Substitutions in a nanobody against a DUF1801 domain-containing protein

The target is a DUF1801 domain-containing protein from Cytophagales: MTLQQLHDELRRQLLDIDGMTSQPYVSTTGNTPKGGIEEFKLIGKPFAGLRLTDKFLMLYLMPLHESPNLDAQYGHRLKSVRSGKSCLKITKPEKLDREAVDAILDKGARQWF

The starting nanobody, numbered sequentially along its chain, is: EVQLVESGGGLVQPGGSLRLSCAASGRTDGVDLMGWYRQAPGKGRELVAGINVRSGSTGYADSVKGRFTISRDNAKNTLYLQMNSLRPEDTAVYYCAFNVIGRLTTTSRDPKYWGQGTLVTVSS

Modelled complex:
Amino acid sequence: MTLQQLHDELRRQLLDIDGMTSQPYVSTTGNTPKGGIEEFKLIGKPFAGLRLTDKFLMLYLMPLHESPNLDAQYGHRLKSVRSGKSCLKITKPEKLDREAVDAILDKGARQWF
Amino acid sequence: EVQLVESGGGLVQPGGSLRLSCAASGRTDGVDLMGWYRQAPGKGRELVAGINVRSGSTGYADSVKGRFTISRDNAKNTLYLQMNSLRPEDTAVYYCAFNVIGRLTTTSRDPKYWGQGTLVTVSS
Repeated sequence: MTLQQLHDELRRQLLDIDGMTSQPYVSTTGNTPKGGIEEFKLIGKPFAGLRLTDKFLMLYLMPLHESPNLDAQYGHRLKSVRSGKSCLKITKPEKLDREAVDAILDKGARQWF
Repeated sequence: EVQLVESGGGLVQPGGSLRLSCAASGRTDGVDLMGWYRQAPGKGRELVAGINVRSGSTGYADSVKGRFTISRDNAKNTLYLQMNSLRPEDTAVYYCAFNVIGRLTTTSRDPKYWGQGTLVTVSS
């Protein structure tokens, strides 16, 4: 599996959630990365983000930051790719625990607002 | 099971208001999310508003944010959608639904219980 294939699978999975929309991320402060992030909002509330480069995939998962119980339950399984509170940096697709991500997306969406 | 009956639709001029109701009968145990979808002619269903029945938190699609308000009367087991500043593009059949978030793939299969819908027409 390539980084592009992982990106496409995650993007499809996010957009299959009812009420999910995507748009280019627009920084309001000027202190965040620009240009390359696709922001996913669940009924208007930021939920996730994707940024693909030739060297890595960034997956931003707001439920991992906003829900201490999801972090407690699944955060340990994501430690090898974690790059901050809500950010996962994936250089090799096989290092991502897809079961943990799938659970965070499903459970996070059920409680996001 | 649960049966849903939508009401409150009708013909209204642009800028007008309508209040939709969704009466639920039967068991609502295990329902954690409720919402309103709409379906315009020739288009798929769009989730426009949702409410978490445990926390009371709400969410809205960008196309309706600031104009639509979802609310719930727990005592009457009734879900509401207040629609203000209506526009012609809001014309659609509106459906209430339970368990509206957390399903993958198709909207036609993912609220477990659909209502029959109520038509909203916004036209001058």

All structures and binding effects here are model predictions, and experiments might show otherwise.

1. The first design changes glycine 50 to serine and glycine 59 to leucine in CDR2. Both glycines lie in faint contact with the target's Ile43 and Phe113. The predicted effect is negative, and the starting design remains the current lead. The variant cannot be placed reliably on the target; perhaps one or both side chains crowd this hydrophobic patch.

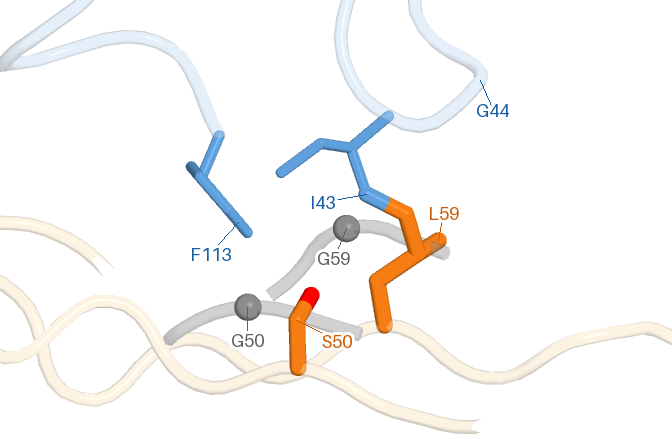
Glycine 50 to serine and glycine 59 to leucine near target Ile43, Gly44 and Phe113, with old side chains gray, new ones orange and target residues blue. Throughout, dashed lines are the polar contacts of just the one model drawn; the discussion ignores those that don't recur across predictions.

2. Leucine 33 to tryptophan in CDR1 is paired with threonine 105 to isoleucine in CDR3. Leu33 rests against target Arg110 and Phe113, while Thr105 has no lasting contact. The calculation disfavors the pair and leaves the binding mode uncertain. Tryptophan may be too bulky for leucine's place, though either substitution could be responsible.

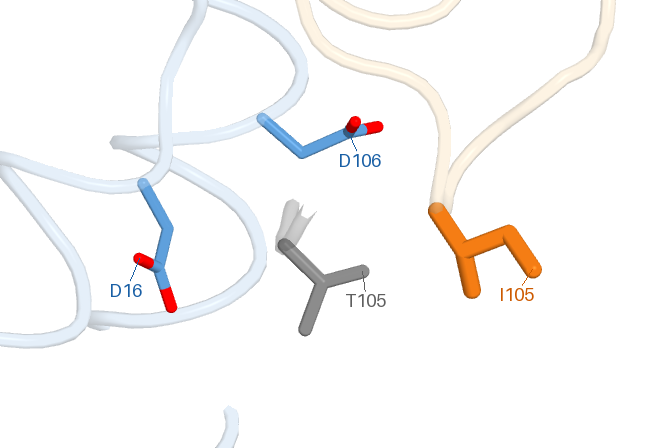
Threonine 105 to isoleucine, overlaid on the earlier pose, with target Asp16 and Asp106.

3. In CDR3, leucine 104 to arginine accompanies threonine 106 to alanine. Leu104 lies against target Asp16, and Thr106 makes no consistent contact. The modelled interaction gets stronger, so this design becomes the current lead. Arg104 only brushes target Asp16 and Asp18, and Ala106 stays free, but their neighbors engage: Gly102 forms a backbone-to-backbone hydrogen bond with Asp18, and Thr105 packs against and hydrogen-bonds to Asp16. The binder's Ser57 loses its packing with target Phe113. A positive charge plausibly suits this acidic loop better than leucine does, although neither substitution is tested alone.

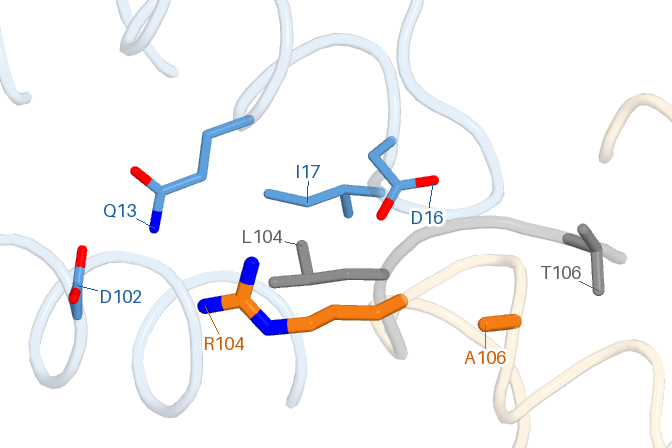
Leucine 104 to arginine and threonine 106 to alanine, with target Gln13, Asp16, Ile17 and Asp102.

4. Next comes asparagine 52 to leucine in CDR2, where the asparagine hydrogen-bonds to the backbone of target Phe113. This is computed to be strongly unfavorable, and no dependable pose emerges. Leucine's side chain cannot form hydrogen bonds, so it probably leaves a polar backbone group without its partner.

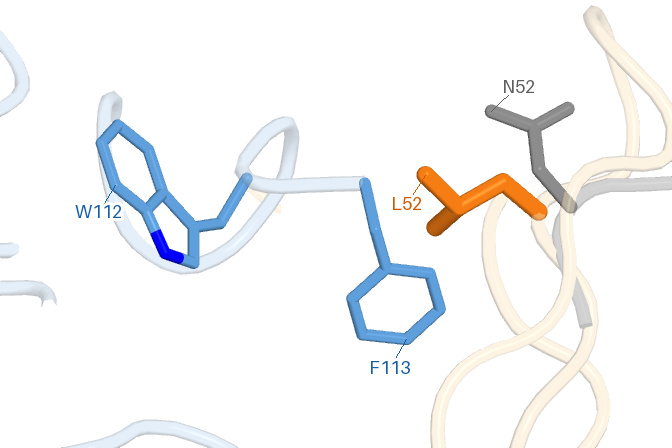
Asparagine 52 to leucine, overlaid on the earlier pose, with target Trp112 and Phe113.

5. This design changes serine 108 to leucine, at a CDR3 position with no persistent target contact. The substitution is predicted to destabilize the complex greatly, and the nanobody's placement becomes unclear. The lead's contacts do not explain this; a small polar residue may help shape the loop.

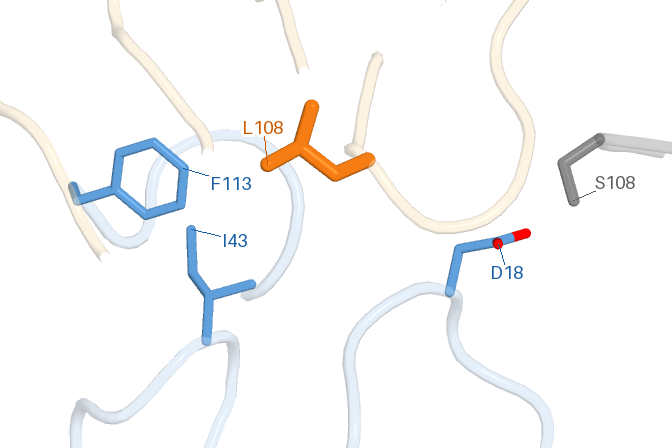
Serine 108 to leucine, overlaid on the earlier pose, with target Asp18, Ile43 and Phe113.

6. Glycine 50 to arginine is combined with glycine 102 to valine. Gly50 grazes target Ile43 and Phe113, and Gly102 shares a backbone hydrogen bond with target Asp18. The predicted effect is strongly negative, with no trustworthy arrangement of the two chains. Arginine may lack room, or branched valine may prevent a backbone shape that glycine allows.

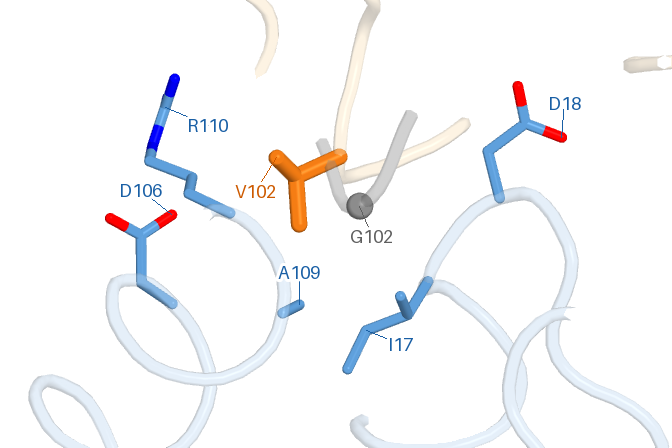
Glycine 102 to valine, with target Ile17, Asp18, Asp106, Ala109 and Arg110.

7. Glycine 50 to lysine is tried alone, at the same spot beside target Ile43 and Phe113. The modelled interaction gets much weaker, and the pose is unresolved. Here position 50 is itself responsible. Together with the serine and arginine designs, this suggests that there is little space for a side chain.

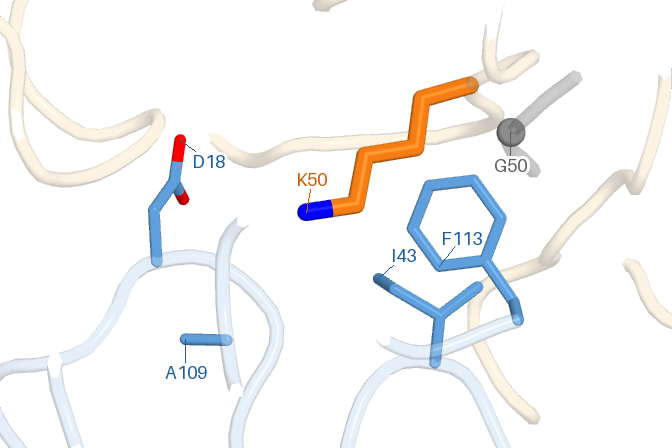
Glycine 50 to lysine, with target Asp18, Ile43, Ala109 and Phe113.

8. The substitutions are serine 57 to proline in CDR2 and arginine 103 to tryptophan in CDR3. Ser57 lightly touches target Phe113, and Arg103 skims target Asp16, Ile17 and Asp18. The pair is heavily disfavored by the calculation, which settles on no clear binding mode. Proline could distort CDR2, while tryptophan removes a positive charge beside two aspartates; either might account for the loss.

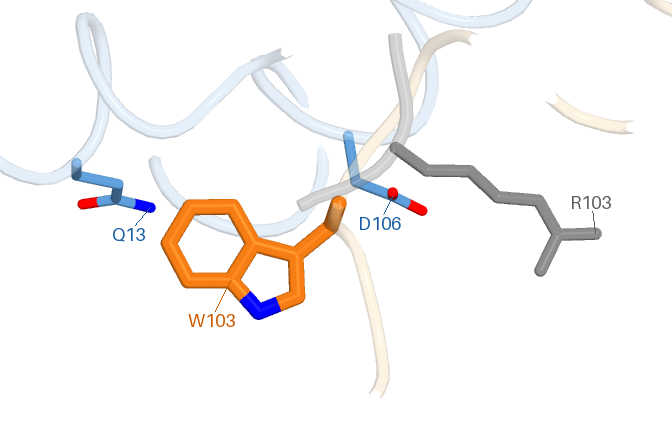
Arginine 103 to tryptophan, with target Gln13 and Asp106.

9. Asparagine 52 to tyrosine comes with serine 108 to arginine. Asn52 bonds to the backbone of target Phe113, while Ser108 has no regular partner. The combination is computed to be very unfavorable, and its docking is uncertain. A rigid ring may hold tyrosine's hydroxyl away from asparagine's bonding site, but position 108 has also proved sensitive on its own.

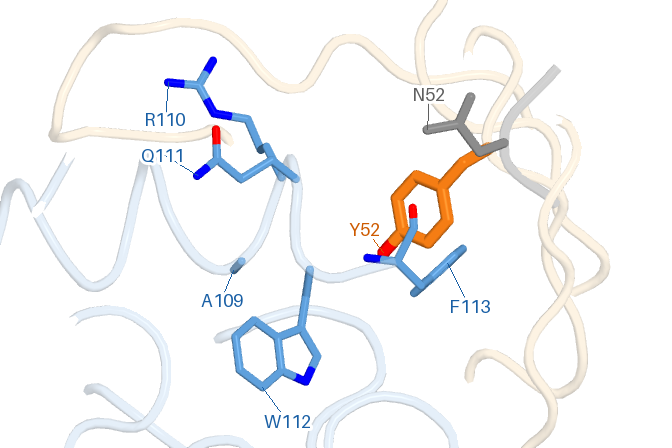
Asparagine 52 to tyrosine, overlaid on the earlier pose, with target Ala109 through Phe113.

10. This design carries isoleucine 51 to phenylalanine in CDR2 and valine 100 to arginine in CDR3. Ile51 makes marginal contact with target Phe113, and Val100 has no stable contact. The predicted effect is negative, and the complex is poorly defined. Such sparse contacts offer no explanation, though the larger residues might disturb the nanobody's own packing.

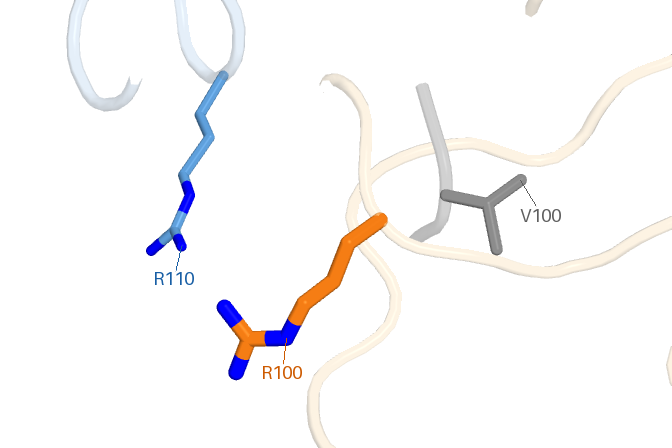
Valine 100 to arginine, with target Arg110.

11. Isoleucine 101 to asparagine alters a CDR3 residue that packs against target Phe113. The modelled interaction gets weaker. Asn101 keeps no steady hold on the target, and the binder's Thr105 loses both its hydrogen bond and its packing with target Asp16. Isoleucine's hydrophobic contact with the ring probably helps anchor the rest of the loop.

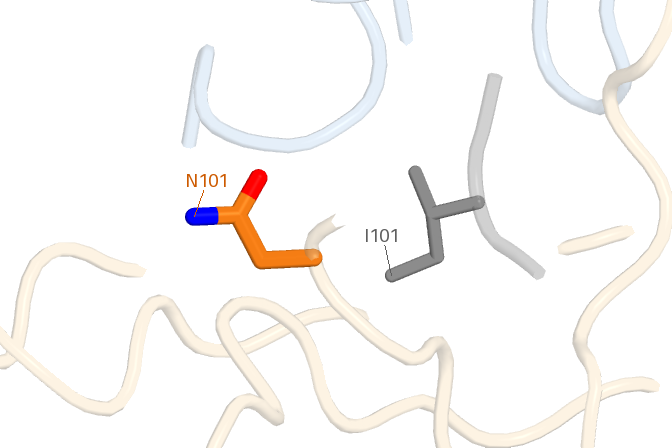
Isoleucine 101 to asparagine, with the earlier binder overlaid on the new pose and no target residue near enough to draw.

12. Leucine 33 to arginine is joined by alanine 106 to isoleucine. Leu33 sits against target Arg110 and Phe113, and Ala106 has no lasting contact. Together they are predicted to destabilize the complex severely, leaving no reliable pose. Arginine at 33 would trade hydrophobic packing for a like charge near Arg110, a plausible cause, although Ile106 may contribute.

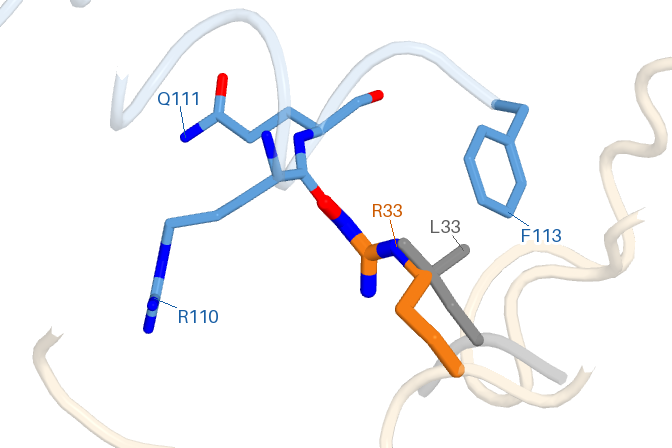
Leucine 33 to arginine, with target Arg110, Gln111 and Phe113.

13. Here serine 57 to tyrosine is paired with arginine 104 to histidine. Ser57 just reaches target Phe113, and Arg104 brushes target Asp16 and Asp18. The calculation disfavors this design. Tyr57 does pack against Phe113, but His104 has no consistent contact, Gly102 loses its bond to Asp18, and Thr105 lets go of Asp16. Histidine is mostly uncharged at neutral pH, so weaker attraction to the acidic loop may outweigh the new aromatic contact.

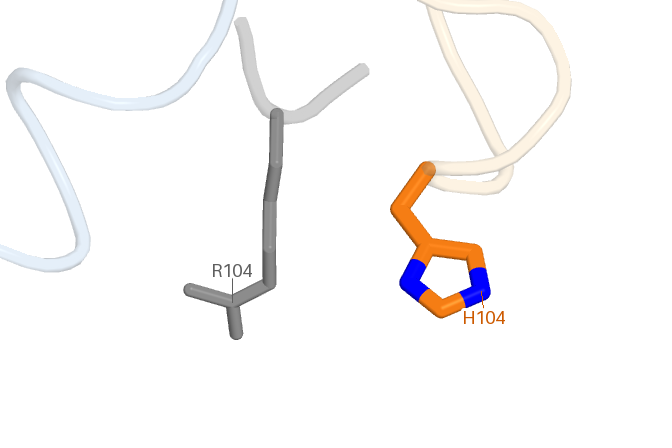
Arginine 104 to histidine, with the earlier binder overlaid on the new pose and no target residue near enough to draw.

14. The next design makes glycine 102 to serine and arginine 104 to tryptophan. Gly102 bonds backbone to backbone with target Asp18, and Arg104 lies loosely beside target Asp16 and Asp18. The result is computed to be unfavorable, and the binder's position is in doubt. Losing arginine's charge may again matter, as may losing glycine's flexibility.

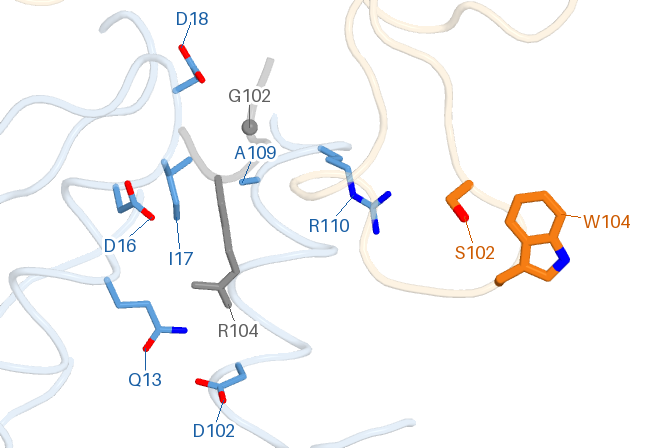
Glycine 102 to serine and arginine 104 to tryptophan, overlaid on the earlier pose, with target residues including Asp16, Ile17, Asp18 and Arg110.

15. Leucine 33 to tyrosine and isoleucine 101 to valine change two residues that pack against target Phe113, with Leu33 also touching target Arg110. The modelled interaction becomes far weaker, and no convincing pose is found. Enlarging one side chain while shortening the other may spoil the fit around the phenylalanine ring.

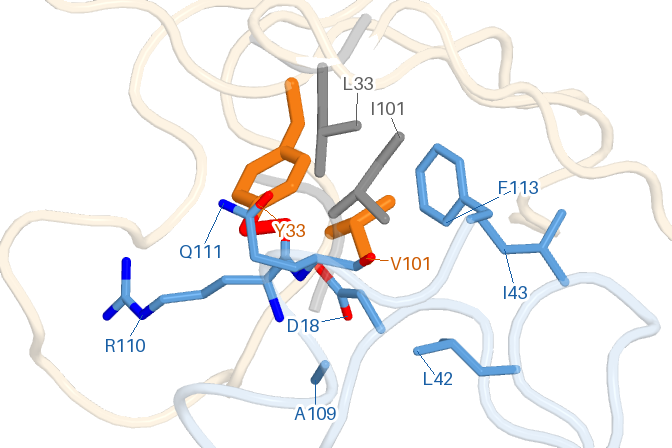
Leucine 33 to tyrosine and isoleucine 101 to valine, with target residues including Ile43, Ala109, Arg110 and Phe113.

16. Threonine 105 to lysine is made together with alanine 106 to serine. Thr105 packs against and hydrogen-bonds to target Asp16, while Ala106 has no regular partner. The predicted effect is strongly positive, and both substitutions pass into the current lead. Lys105 hydrogen-bonds to the backbone of target Leu15, pairs its own backbone with that of Asp16, and packs against Asp16 and Asp18. Ser106 only grazes Asp16. Elsewhere, the binder's Ser57 packs against target Phe113 and its Val100 against Asp18, although its Arg103 comes close to the like-charged target Arg110. Lysine's reach and charge probably suit the acidic loop, but serine's share cannot be separated.

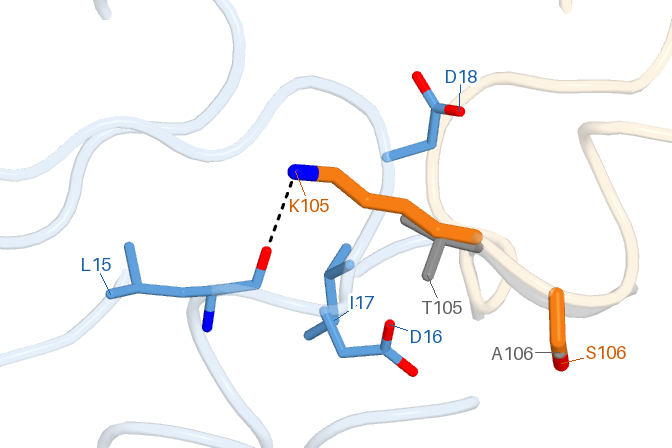
Threonine 105 to lysine and alanine 106 to serine, with target Leu15, Asp16, Ile17 and Asp18.

17. This design changes asparagine 52 to arginine. In the current lead, Asn52 makes only glancing contact with target Gln111 and Phe113. The substitution is predicted to stabilize the complex and is carried forward. Arg52 hydrogen-bonds to the backbones of target Arg110 and Phe113, and framework Lys65 gains a bond to the backbone of target Gly44. Three packing contacts fade: binder Leu33 with Arg110, Ser57 with Phe113, and Val100 with Asp18. Unlike leucine or tyrosine, arginine combines a flexible stem with several hydrogen-bond donors, which likely lets it bridge exposed backbone oxygens at the end of the target chain.

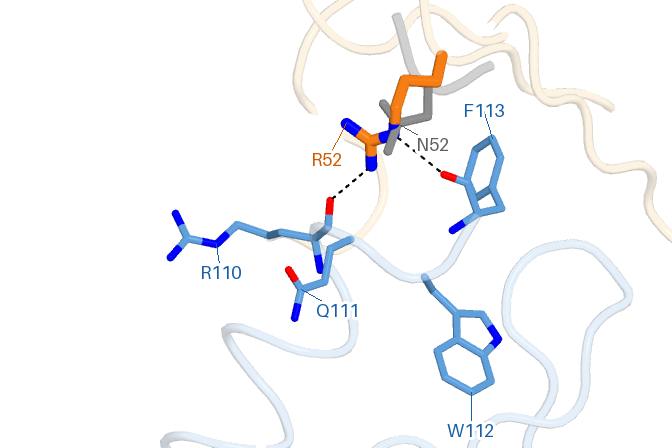
Asparagine 52 to arginine, with target Arg110, Gln111, Trp112 and Phe113.

Design 17 is the best overall, with a confidently modelled interface and predicted binding far stronger than at the start. It differs from the starting nanobody by Arg52, Arg104, Lys105 and Ser106.

Its sequence is: EVQLVESGGGLVQPGGSLRLSCAASGRTDGVDLMGWYRQAPGKGRELVAGIRVRSGSTGYADSVKGRFTISRDNAKNTLYLQMNSLRPEDTAVYYCAFNVIGRRKSTSRDPKYWGQGTLVTVSS

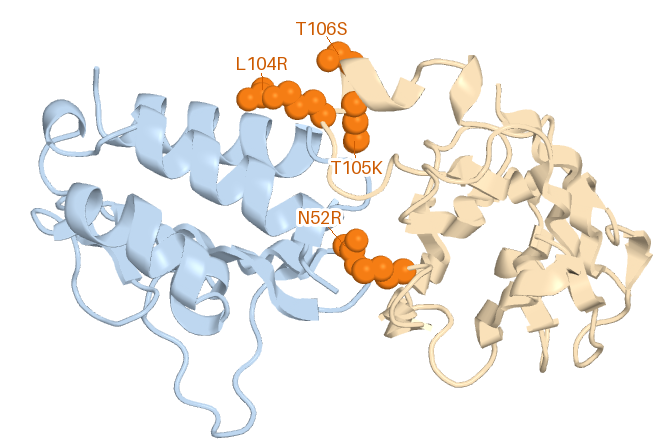
The whole final complex, with the target pale blue, the binder pale orange and side chains that differ from the start as orange spheres.

The predictions favor a binder that meets the target's Leu15 to Asp18 stretch with hydrogen bonds and positive charge. In the final model, the backbones of binder Gly102 and Arg103 bond to target Asp18, as do Tyr37 and Ser108, while Lys105 holds target Leu15 and Asp16. Designs that keep arginine at 103 and 104, glycine at 102 and serine at 108 fare better than those that replace them.

Around target Phe113, the calculations favor aliphatic packing from binder Leu33 and Ile101, plus a long hydrogen-bond donor at 52 to reach the backbone. The framework completes the modelled interface, though it is untested here: Leu47 packs against target Gly19 and Ile43, Asp62 forms a salt bridge with target Lys41, and Lys65 bonds to target Gly44.

The clearest things to avoid, by these predictions, are lysine at binder position 50, leucine at 52 or 108, and asparagine at 101, each unfavorable on its own. Aromatic or charged residues at 33, and other side chains at 50 or 102, also look risky, though that evidence comes only from paired substitutions.